Changes to a three-helix minibinder for a HIT domain-containing protein

The target is a HIT domain-containing protein from Acidimicrobiaceae, possibly one domain of a longer chain: MVYDPLCGLCELAKITQWLYEDDTIVVILCESCEVPMAVLRDHRVMVEESLKDSIRVRLVEAASEIFDSKEFFIDETMRQIPDHLHMHARPKSRPWWF
The starting design is a minibinder of 79 residues: SPEEELAARDRERFYRIIAYLMAESGAKSMSQFSPRTLRRAIEDSKVEKRRARAAGDKDDADFYQEMVWMLNDKLRAIQ

The two are predicted to dock like this:
Amino acid sequence: MVYDPLCGLCELAKITQWLYEDDTIVVILCESCEVPMAVLRDHRVMVEESLKDSIRVRLVEAASEIFDSKEFFIDETMRQIPDHLHMHARPKSRPWWF
Amino acid sequence: SPEEELAARDRERFYRIIAYLMAESGAKSMSQFSPRTLRRAIEDSKVEKRRARAAGDKDDADFYQEMVWMLNDKLRAIQ
């Protein structure tokens, strides 16, 4: 299914910073957690591994600008929307407060 | 050093915020914070970050950005 009107990832409003876009994907700051999130434009989850690799590359590039020198990891787990491919770049923990 | 002093200031501020949240919520530790408490703390941190950024206070804005990221990490772990 290319589009689902009940899926919030099918129509992304420009509420937060858009870091990258092309005809296939967008990378935005997640509204709730404020980390970079790559979202496939089509409403699907199964893609060729080469496309997935290119999505990871775009996400890493955007995350590098946002996190600067802070270490981060790519989280491919889809928790609340398991049927629309998206990934997050999340900062590694930093314990300021021992 | 200035970096160590900033880190100590940020640590003290963090503990004061956590103590306030524990007193307000009745939690006895951070591990007992409910999703509601965490979402409130996240929203408050976003407000404070925006306020600091508007005032040109980079150190405070960075502190509250770290708060947003860390509190969301904790919220994600319990959902």

HIT proteins take their name from a histidine triad motif. The site considered here has three parts. One is an edge around the target's E34 and V35, with E31, S32 and C33 beside it. The second is a basic patch formed by K70, R79, R90 and R94. The third is an aromatic stretch near the end of the chain: W96, W97 and F98.

The starting design meets this surface mostly with helices 1 and 3. On helix 1, D10, R11 and F14 lie against the target's tryptophans. On helix 3, E66 forms salt bridges with K70 and R94, W69 sits among V35, F67, K70 and P91, and R76 lies close to R79 and R90. Helix 2 adds K46 and K49, which hold E34 and its neighbors. All structures here are models, and whether each change helped or hurt binding was likewise computed, not measured. Whether any of these designs really binds is unknown.

The first candidate carried F14K on helix 1 and N72L on helix 3. It ranked far lower than its parent, the starting design. F14 had rested on the target's W97, while the side chain of N72 hydrogen-bonded to the backbone of S32 and touched C33. No reliable model of the new complex emerged, so the replacement contacts are unknown. Leucine cannot make a side-chain hydrogen bond, which may be part of the loss, but the two changes were not separated.

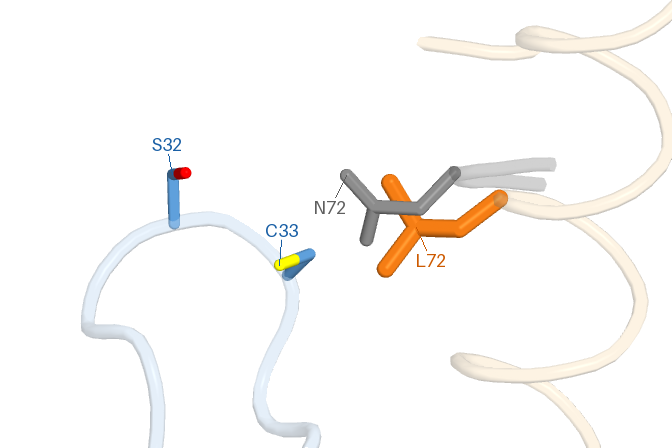
Close-up of N72L near the target's S32 and C33, with the old side chain in gray, the new one in orange and the target in blue. These views use one predicted model apiece and draw its polar contacts as dashes; the text follows the consensus of the predictions, so the two can differ.

The next candidate, again built on the starting design, combined D10V on helix 1 with F63L and E66H on helix 3. The modelled interaction became much weaker. In the parent, D10 touched W96, F63 had no steady contact, and E66 paired with K70 and R94. The new complex could not be modelled dependably. Losing the negative charge of E66 beside two basic residues probably hurt, though the other changes may have contributed.

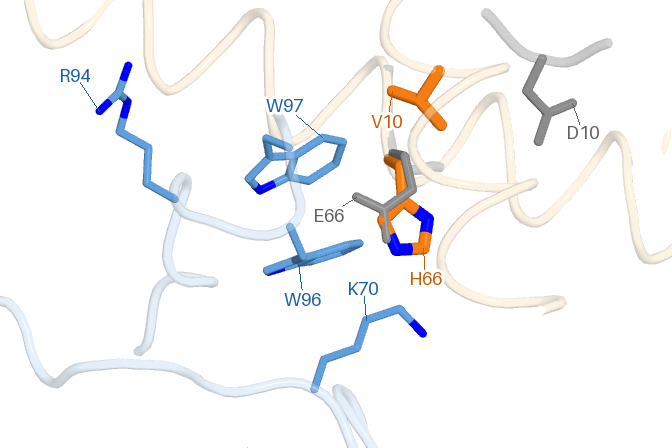
Close-up of E66H and D10V near the target's K70, R94, W96 and W97.

E66R was then tried alone on the same parent, and predicted affinity decreased. The salt bridges from E66 to K70 and R94 disappeared, and R66 lay against F98 instead. Elsewhere, F14 lost W97 and W69 lost K70. The likely reason is charge: an arginine here faces a patch that is already positive.

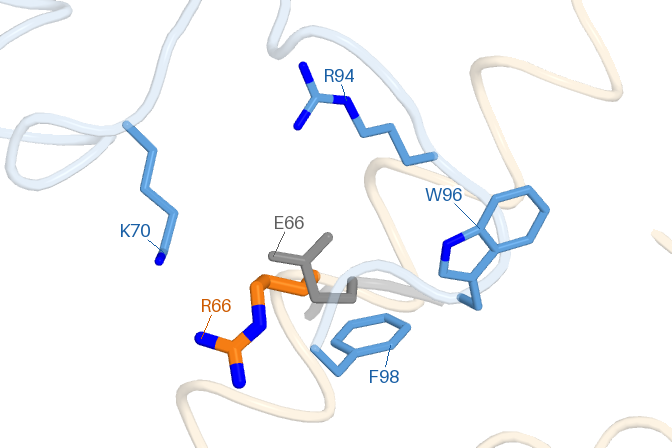
Close-up of E66R near the target's K70, R94, W96 and F98.

R11M, on helix 1, was the single change in the next candidate. The modelled interface improved, and this design became the new parent. Both the old arginine and the new methionine touched W96 and W97, so the partners stayed the same while the chemistry changed. An uncharged, flexible side chain may suit the two tryptophans better. On helix 3, M70 also gained contact with R94, and D73 formed a salt bridge with it.

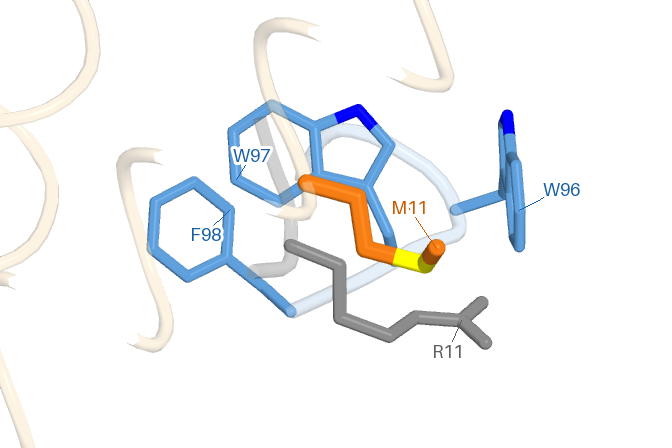
Close-up of R11M near the target's W96, W97 and F98.

On the R11M parent, A7K was tested alone near the start of helix 1. It ranked about level with the parent, which was kept. A7 had only grazed W96 and W97, whereas K7 settled against W96. M30 also reached F98, and E66 and M67 reached W97. These extra contacts brought no predicted gain, and the contacts alone do not say why.

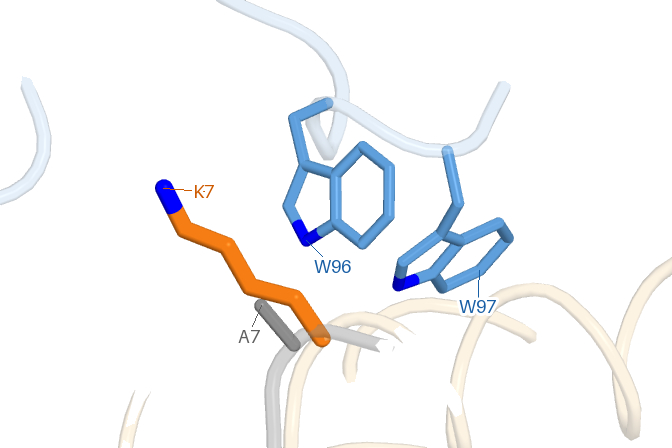
Close-up of A7K near the target's W96 and W97.

The following candidate joined D10K on helix 1 with W69R on helix 3. It was predicted to destabilize the complex severely, so the R11M design remained the parent. D10 had touched W97. W69 had hydrogen-bonded through its side chain to the backbone of E34 and rested on F67, K70 and P91. No trustworthy model was obtained for the pair. Replacing a large aromatic group with a positive charge next to K70 is a plausible cause, but D10K could also have done harm.

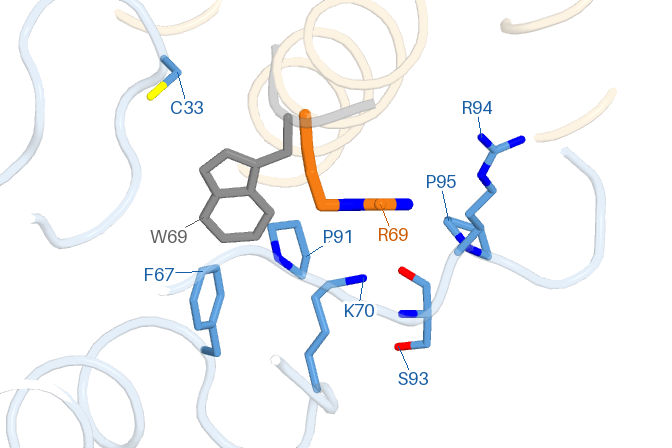
Close-up of W69R, laid onto the earlier design's pose, near the target's F67, K70, P91 and R94.

R76K, toward the end of helix 3, was tried alone on the same parent. Predicted affinity dropped sharply. R76 had lain against both R79 and R90 despite sharing their charge. K76 kept its contact with R90, and the like charge there, but lost R79. The shorter reach of lysine may explain the missing contact, though the size of the drop is harder to account for.

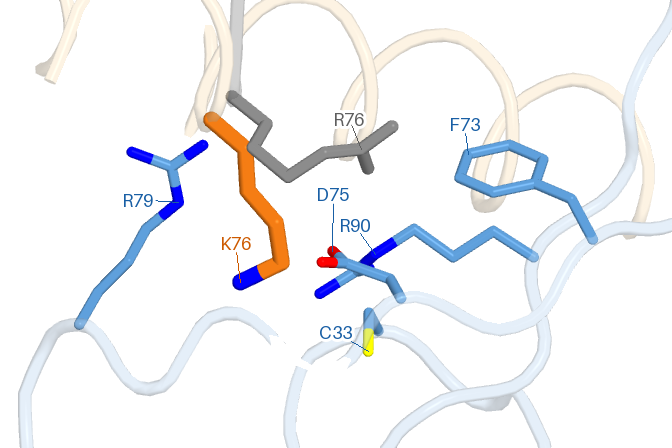
Close-up of R76K near the target's C33, D75, R79 and R90.

Next came E5R and A7K on helix 1 together with V47R on helix 2, still on the R11M parent. The modelled interface deteriorated. None of the three new side chains held a steady contact with the target, and K7 lost even the light touch A7 had made. D10 and M11 also let go of W97, and E66 of P95. Adding positive charge to a binder that faces a basic patch may be unfavorable, but the contacts do not show which change mattered.

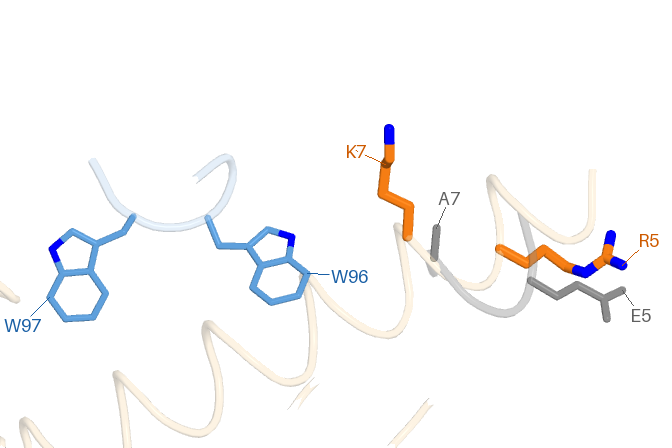
Close-up of A7K and E5R near the target's W96 and W97.

R76Q returned to helix 3 as a single change on that parent. The candidate ranked lower. Q76 still touched R79 and formed a hydrogen bond to R90, and it removed the like charge. That was evidently not enough to make up for the arginine, so easing the repulsion does not by itself improve the prediction. The contacts offer no clear reason.

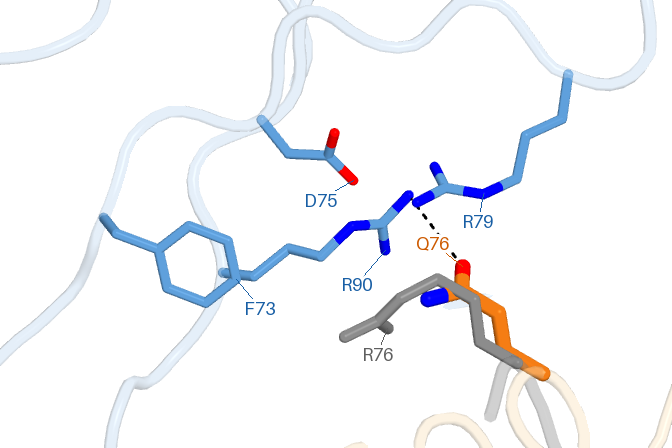
Close-up of R76Q near the target's D75, R79 and R90.

F14L on helix 1 and V68M on helix 3 were then combined on the R11M parent. The modelled interaction was far weaker. F14 had covered W97 and F98; L14 touched W96 and W97 but not F98. M68 stayed on E34, just as V68 had. New polar contacts appeared, from E66 to R94 and from D73 to S93, while D10 and F63 lost W97. Giving up an aromatic ring beside aromatic target residues may have cost something, but V68M cannot be excluded.

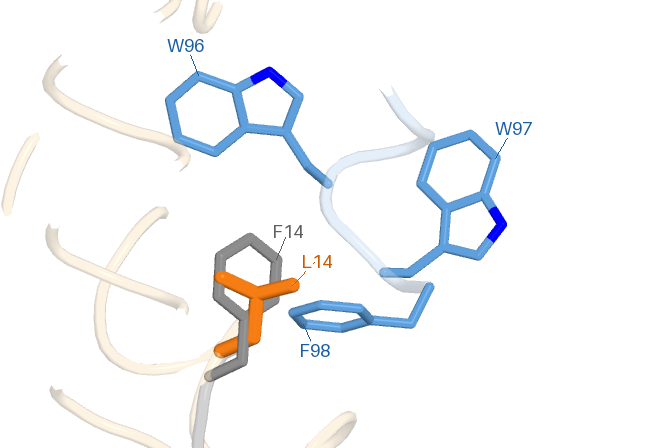
Close-up of F14L near the target's W96, W97 and F98.

Another candidate placed E3Q, A7K and D10Y along helix 1 of the same parent. Its rank was essentially unchanged, and the parent stood. Q3 merely grazed W96, while K7 and Y10 both lay against W96 and W97. In exchange, M11 left W96, and M70 left R94 and F98. The new contacts around the tryptophans may have been balanced by those losses.

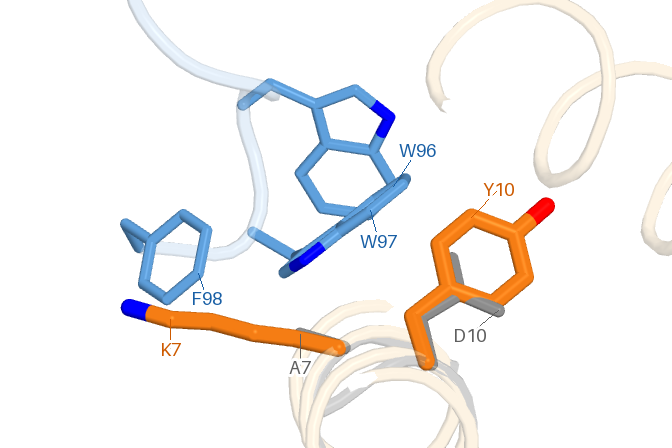
Close-up of A7K and D10Y near the target's W96, W97 and F98.

A7K and D10Y were also tried without E3Q, on the same parent. Predicted affinity again held roughly steady. The pattern matched the previous candidate: K7 and Y10 on both tryptophans, M11 off W96, and M70 off R94 and F98. E3Q therefore seems to have little influence in this setting, which fits its slight contact with the target.

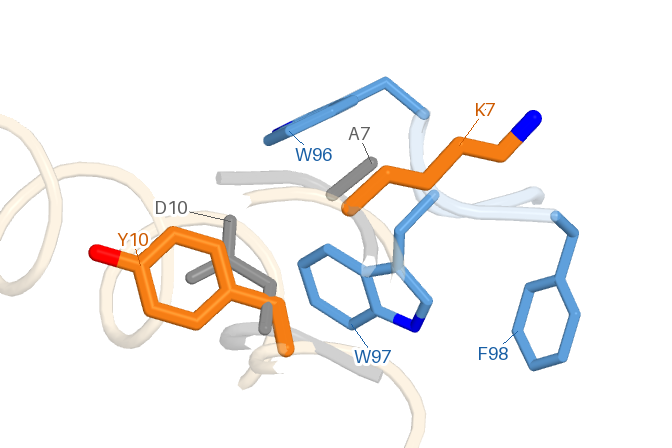
Close-up of A7K and D10Y, without E3Q, near the target's W96, W97 and F98.

The next candidate paired Y15R on helix 1 with R76E on helix 3, on the R11M parent. It was predicted to destabilize the complex. Y15 had hydrogen-bonded through its side chain to the backbone of W97, and R15 found no steady partner. E76 did form a salt bridge with R90 but lost R79. The whole pose also shifted, with D10 moving from W97 to W96 and R94. The lost tyrosine contact may have outweighed the new charge pair, though the shift clouds any explanation.

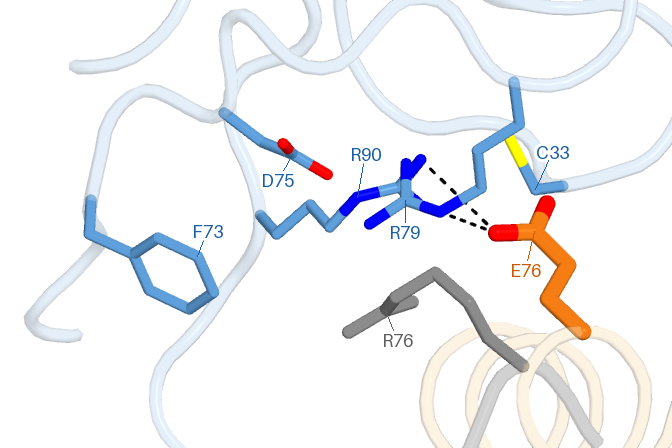
Close-up of R76E near the target's C33, D75, R79 and R90.

A7I on helix 1 was then joined by M70I and R76F on helix 3, with the parent unchanged. The candidate ranked lower. I7 only brushed W97. I70 kept R94 and added P95 and W96, but lost F98. F76 stayed on R90 and gave up R79. A greasy ring among arginines is a poor match for their charge, which may have contributed, but the three changes were not tested apart.

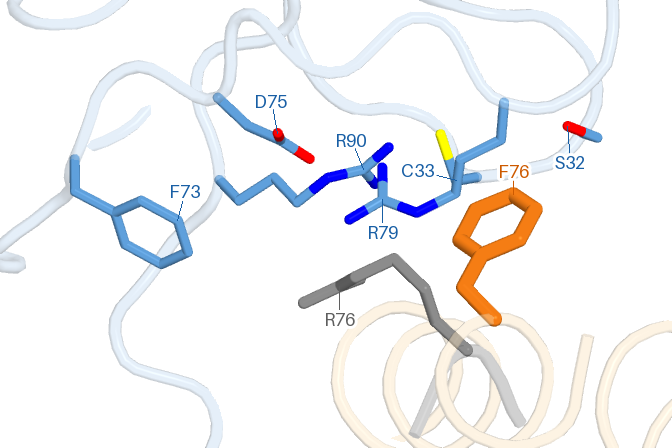
Close-up of R76F near the target's S32, C33, R79 and R90.

Two neighbors on helix 1 changed next: D10Y and M11Q, still on the R11M design. The modelled interaction grew stronger, and this candidate became the parent. D10 had touched W97, while Y10 lay against W96. Q11 stayed on W97 and hydrogen-bonded through its side chain to that residue's backbone. L6 gained W96 and Y15 gained F98, although M70 lost R94 and F98 and D73 lost its salt bridge with R94. An aromatic side chain beside a tryptophan is a sensible match, but the gain belongs to the pair.

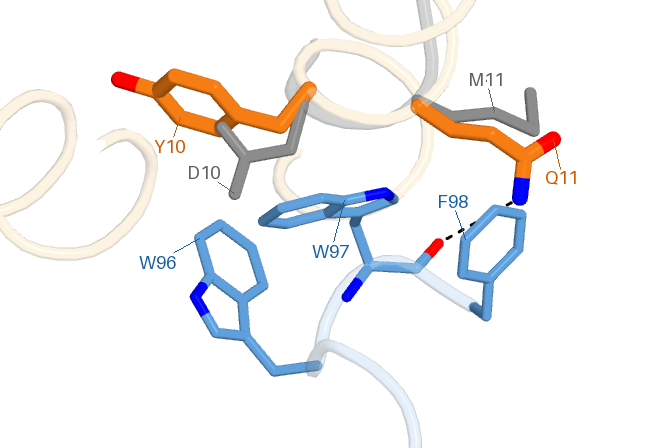
Close-up of M11Q and D10Y near the target's W96, W97 and F98.

Onto that parent went L6T and F14M on helix 1 and D62E on helix 3. Predicted affinity increased, and the new design was carried forward. T6 gave up L6's contact with W96. M14 covered W96, W97 and F98, where F14 had reached only the last two. E62 formed a salt bridge with K70, which D62 had not. The longer acid and the flexible methionine may both have helped, but their shares are unknown. Q11 also moved from W97 to W96.

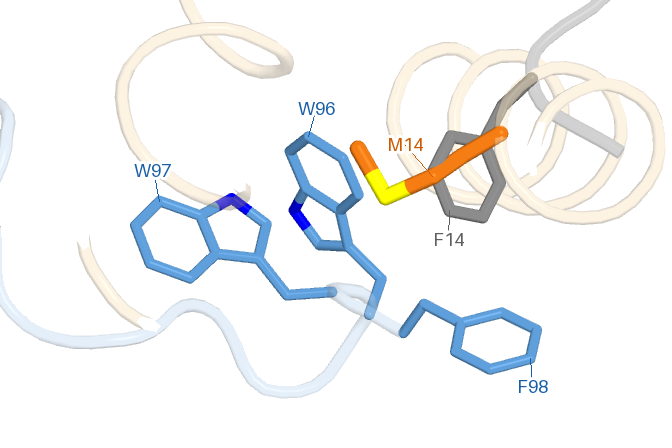
Close-up of F14M near the target's W96, W97 and F98.

The new parent was then given Q11E on helix 1 and E66N on helix 3. The modelled interface deteriorated badly. E11 stayed on W96, as Q11 had. E66 had paired with R94, touched W96 and hydrogen-bonded to W97, whereas N66 made only slight contact with K70, W96 and W97. Loss of the negative charge at 66 is the likeliest cause, although Q11E was not tested separately.

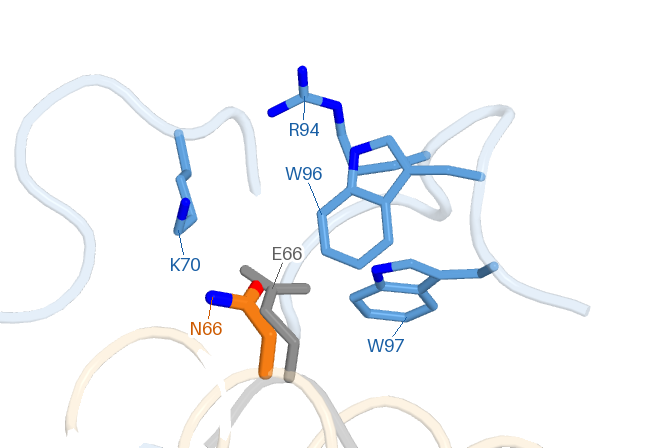
Close-up of E66N near the target's K70, R94, W96 and W97.

Three changes on helix 3, E62D, D73N and R76H, were made together on the same parent. The candidate was predicted to bind less well. D62, shorter than E62, lost the salt bridge with K70. N73 hydrogen-bonded to S93 and, through its side chain, to the backbone of P91, but left W97. H76 touched C33, R79 and R90 and hydrogen-bonded to R90. Even so, Y10 lost W96 and M14 lost F98. The new polar contacts did not offset the losses, and the blame cannot be divided.

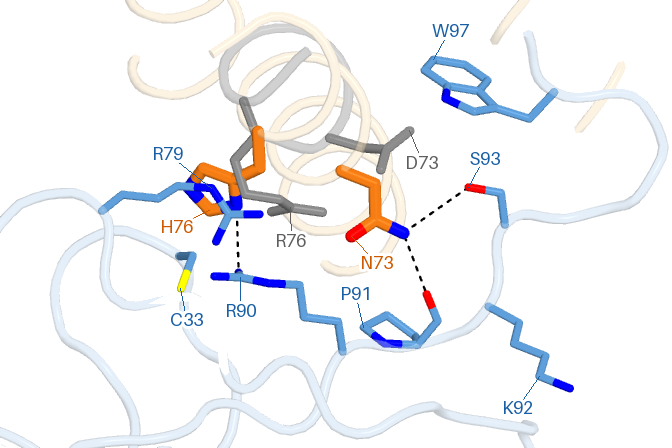
Close-up of R76H and D73N near the target's R79, R90, P91 and S93.

E66Y was tried alone on that parent. The modelled interaction weakened greatly. Y66 lay against K70, P95, W96 and W97, a broad set of neighbors, but the salt bridge with R94 and the hydrogen bond to W97 were gone. M14 also lost W96 and Y15 lost F98. Aromatic contact apparently could not replace a negative charge here.

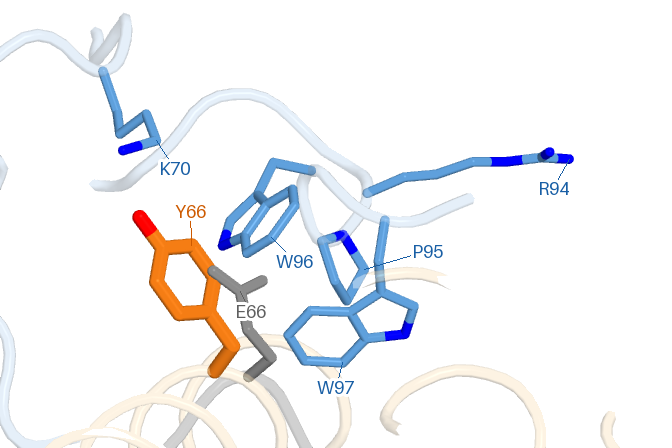
Close-up of E66Y near the target's K70, R94, W96 and W97.

The best design overall was the one carrying L6T, F14M and D62E on top of D10Y and M11Q. It ranked far above the starting design, from which it differs at positions 6, 10, 11, 14 and 62: SPEEETAARYQERMYRIIAYLMAESGAKSMSQFSPRTLRRAIEDSKVEKRRARAAGDKDDAEFYQEMVWMLNDKLRAIQ

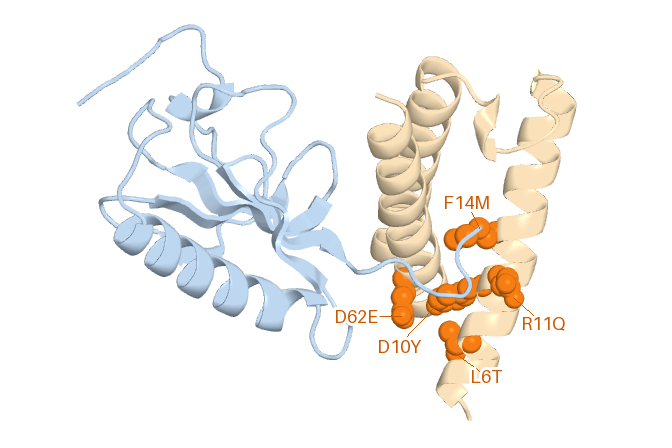
The whole final complex, with the target in pale blue, the binder in pale orange and the side chains that differ from the start as orange spheres.

What the predictions favor is a binder that treats the site's parts differently. Against W96, W97 and F98, helix 1 does best with uncharged side chains that can lie on aromatic rings. Methionine beat arginine at position 11 when tested alone. Y10 with Q11, and later M14, came in winning combinations, so their individual value is less certain. Lysine and leucine at 14 appeared only in candidates that fell far behind, each with a second change. Position 7 tolerated lysine without gaining from it.

Facing K70 and R94, helix 3 wants negative charge. E66 is the clearest case: arginine and tyrosine each failed there alone, and histidine and asparagine failed in combinations. Glutamate at 62 also looks useful, as its salt bridge with K70 was lost when it was shortened to aspartate, but it was never tested alone.

R76 is the position to leave alone. Lysine and glutamine were each worse there, and glutamate, phenylalanine and histidine did no better in company. Its closeness to R79 and R90 looks unfavorable on paper, yet the predictions consistently prefer arginine, for reasons the contacts do not settle.

Around E34, the final model keeps K46 and K49 for charge and hydrogen bonding, Q65 for a hydrogen bond, and W69 as a large aromatic anchor that also reaches V35, F67 and P91. Only W69 was challenged among these, together with D10K, and the result was poor. The things to avoid are positive charge facing the basic patch, loss of the acid at 66, and the assumption that more contacts mean a better binder: several candidates gained contacts and still ranked no higher.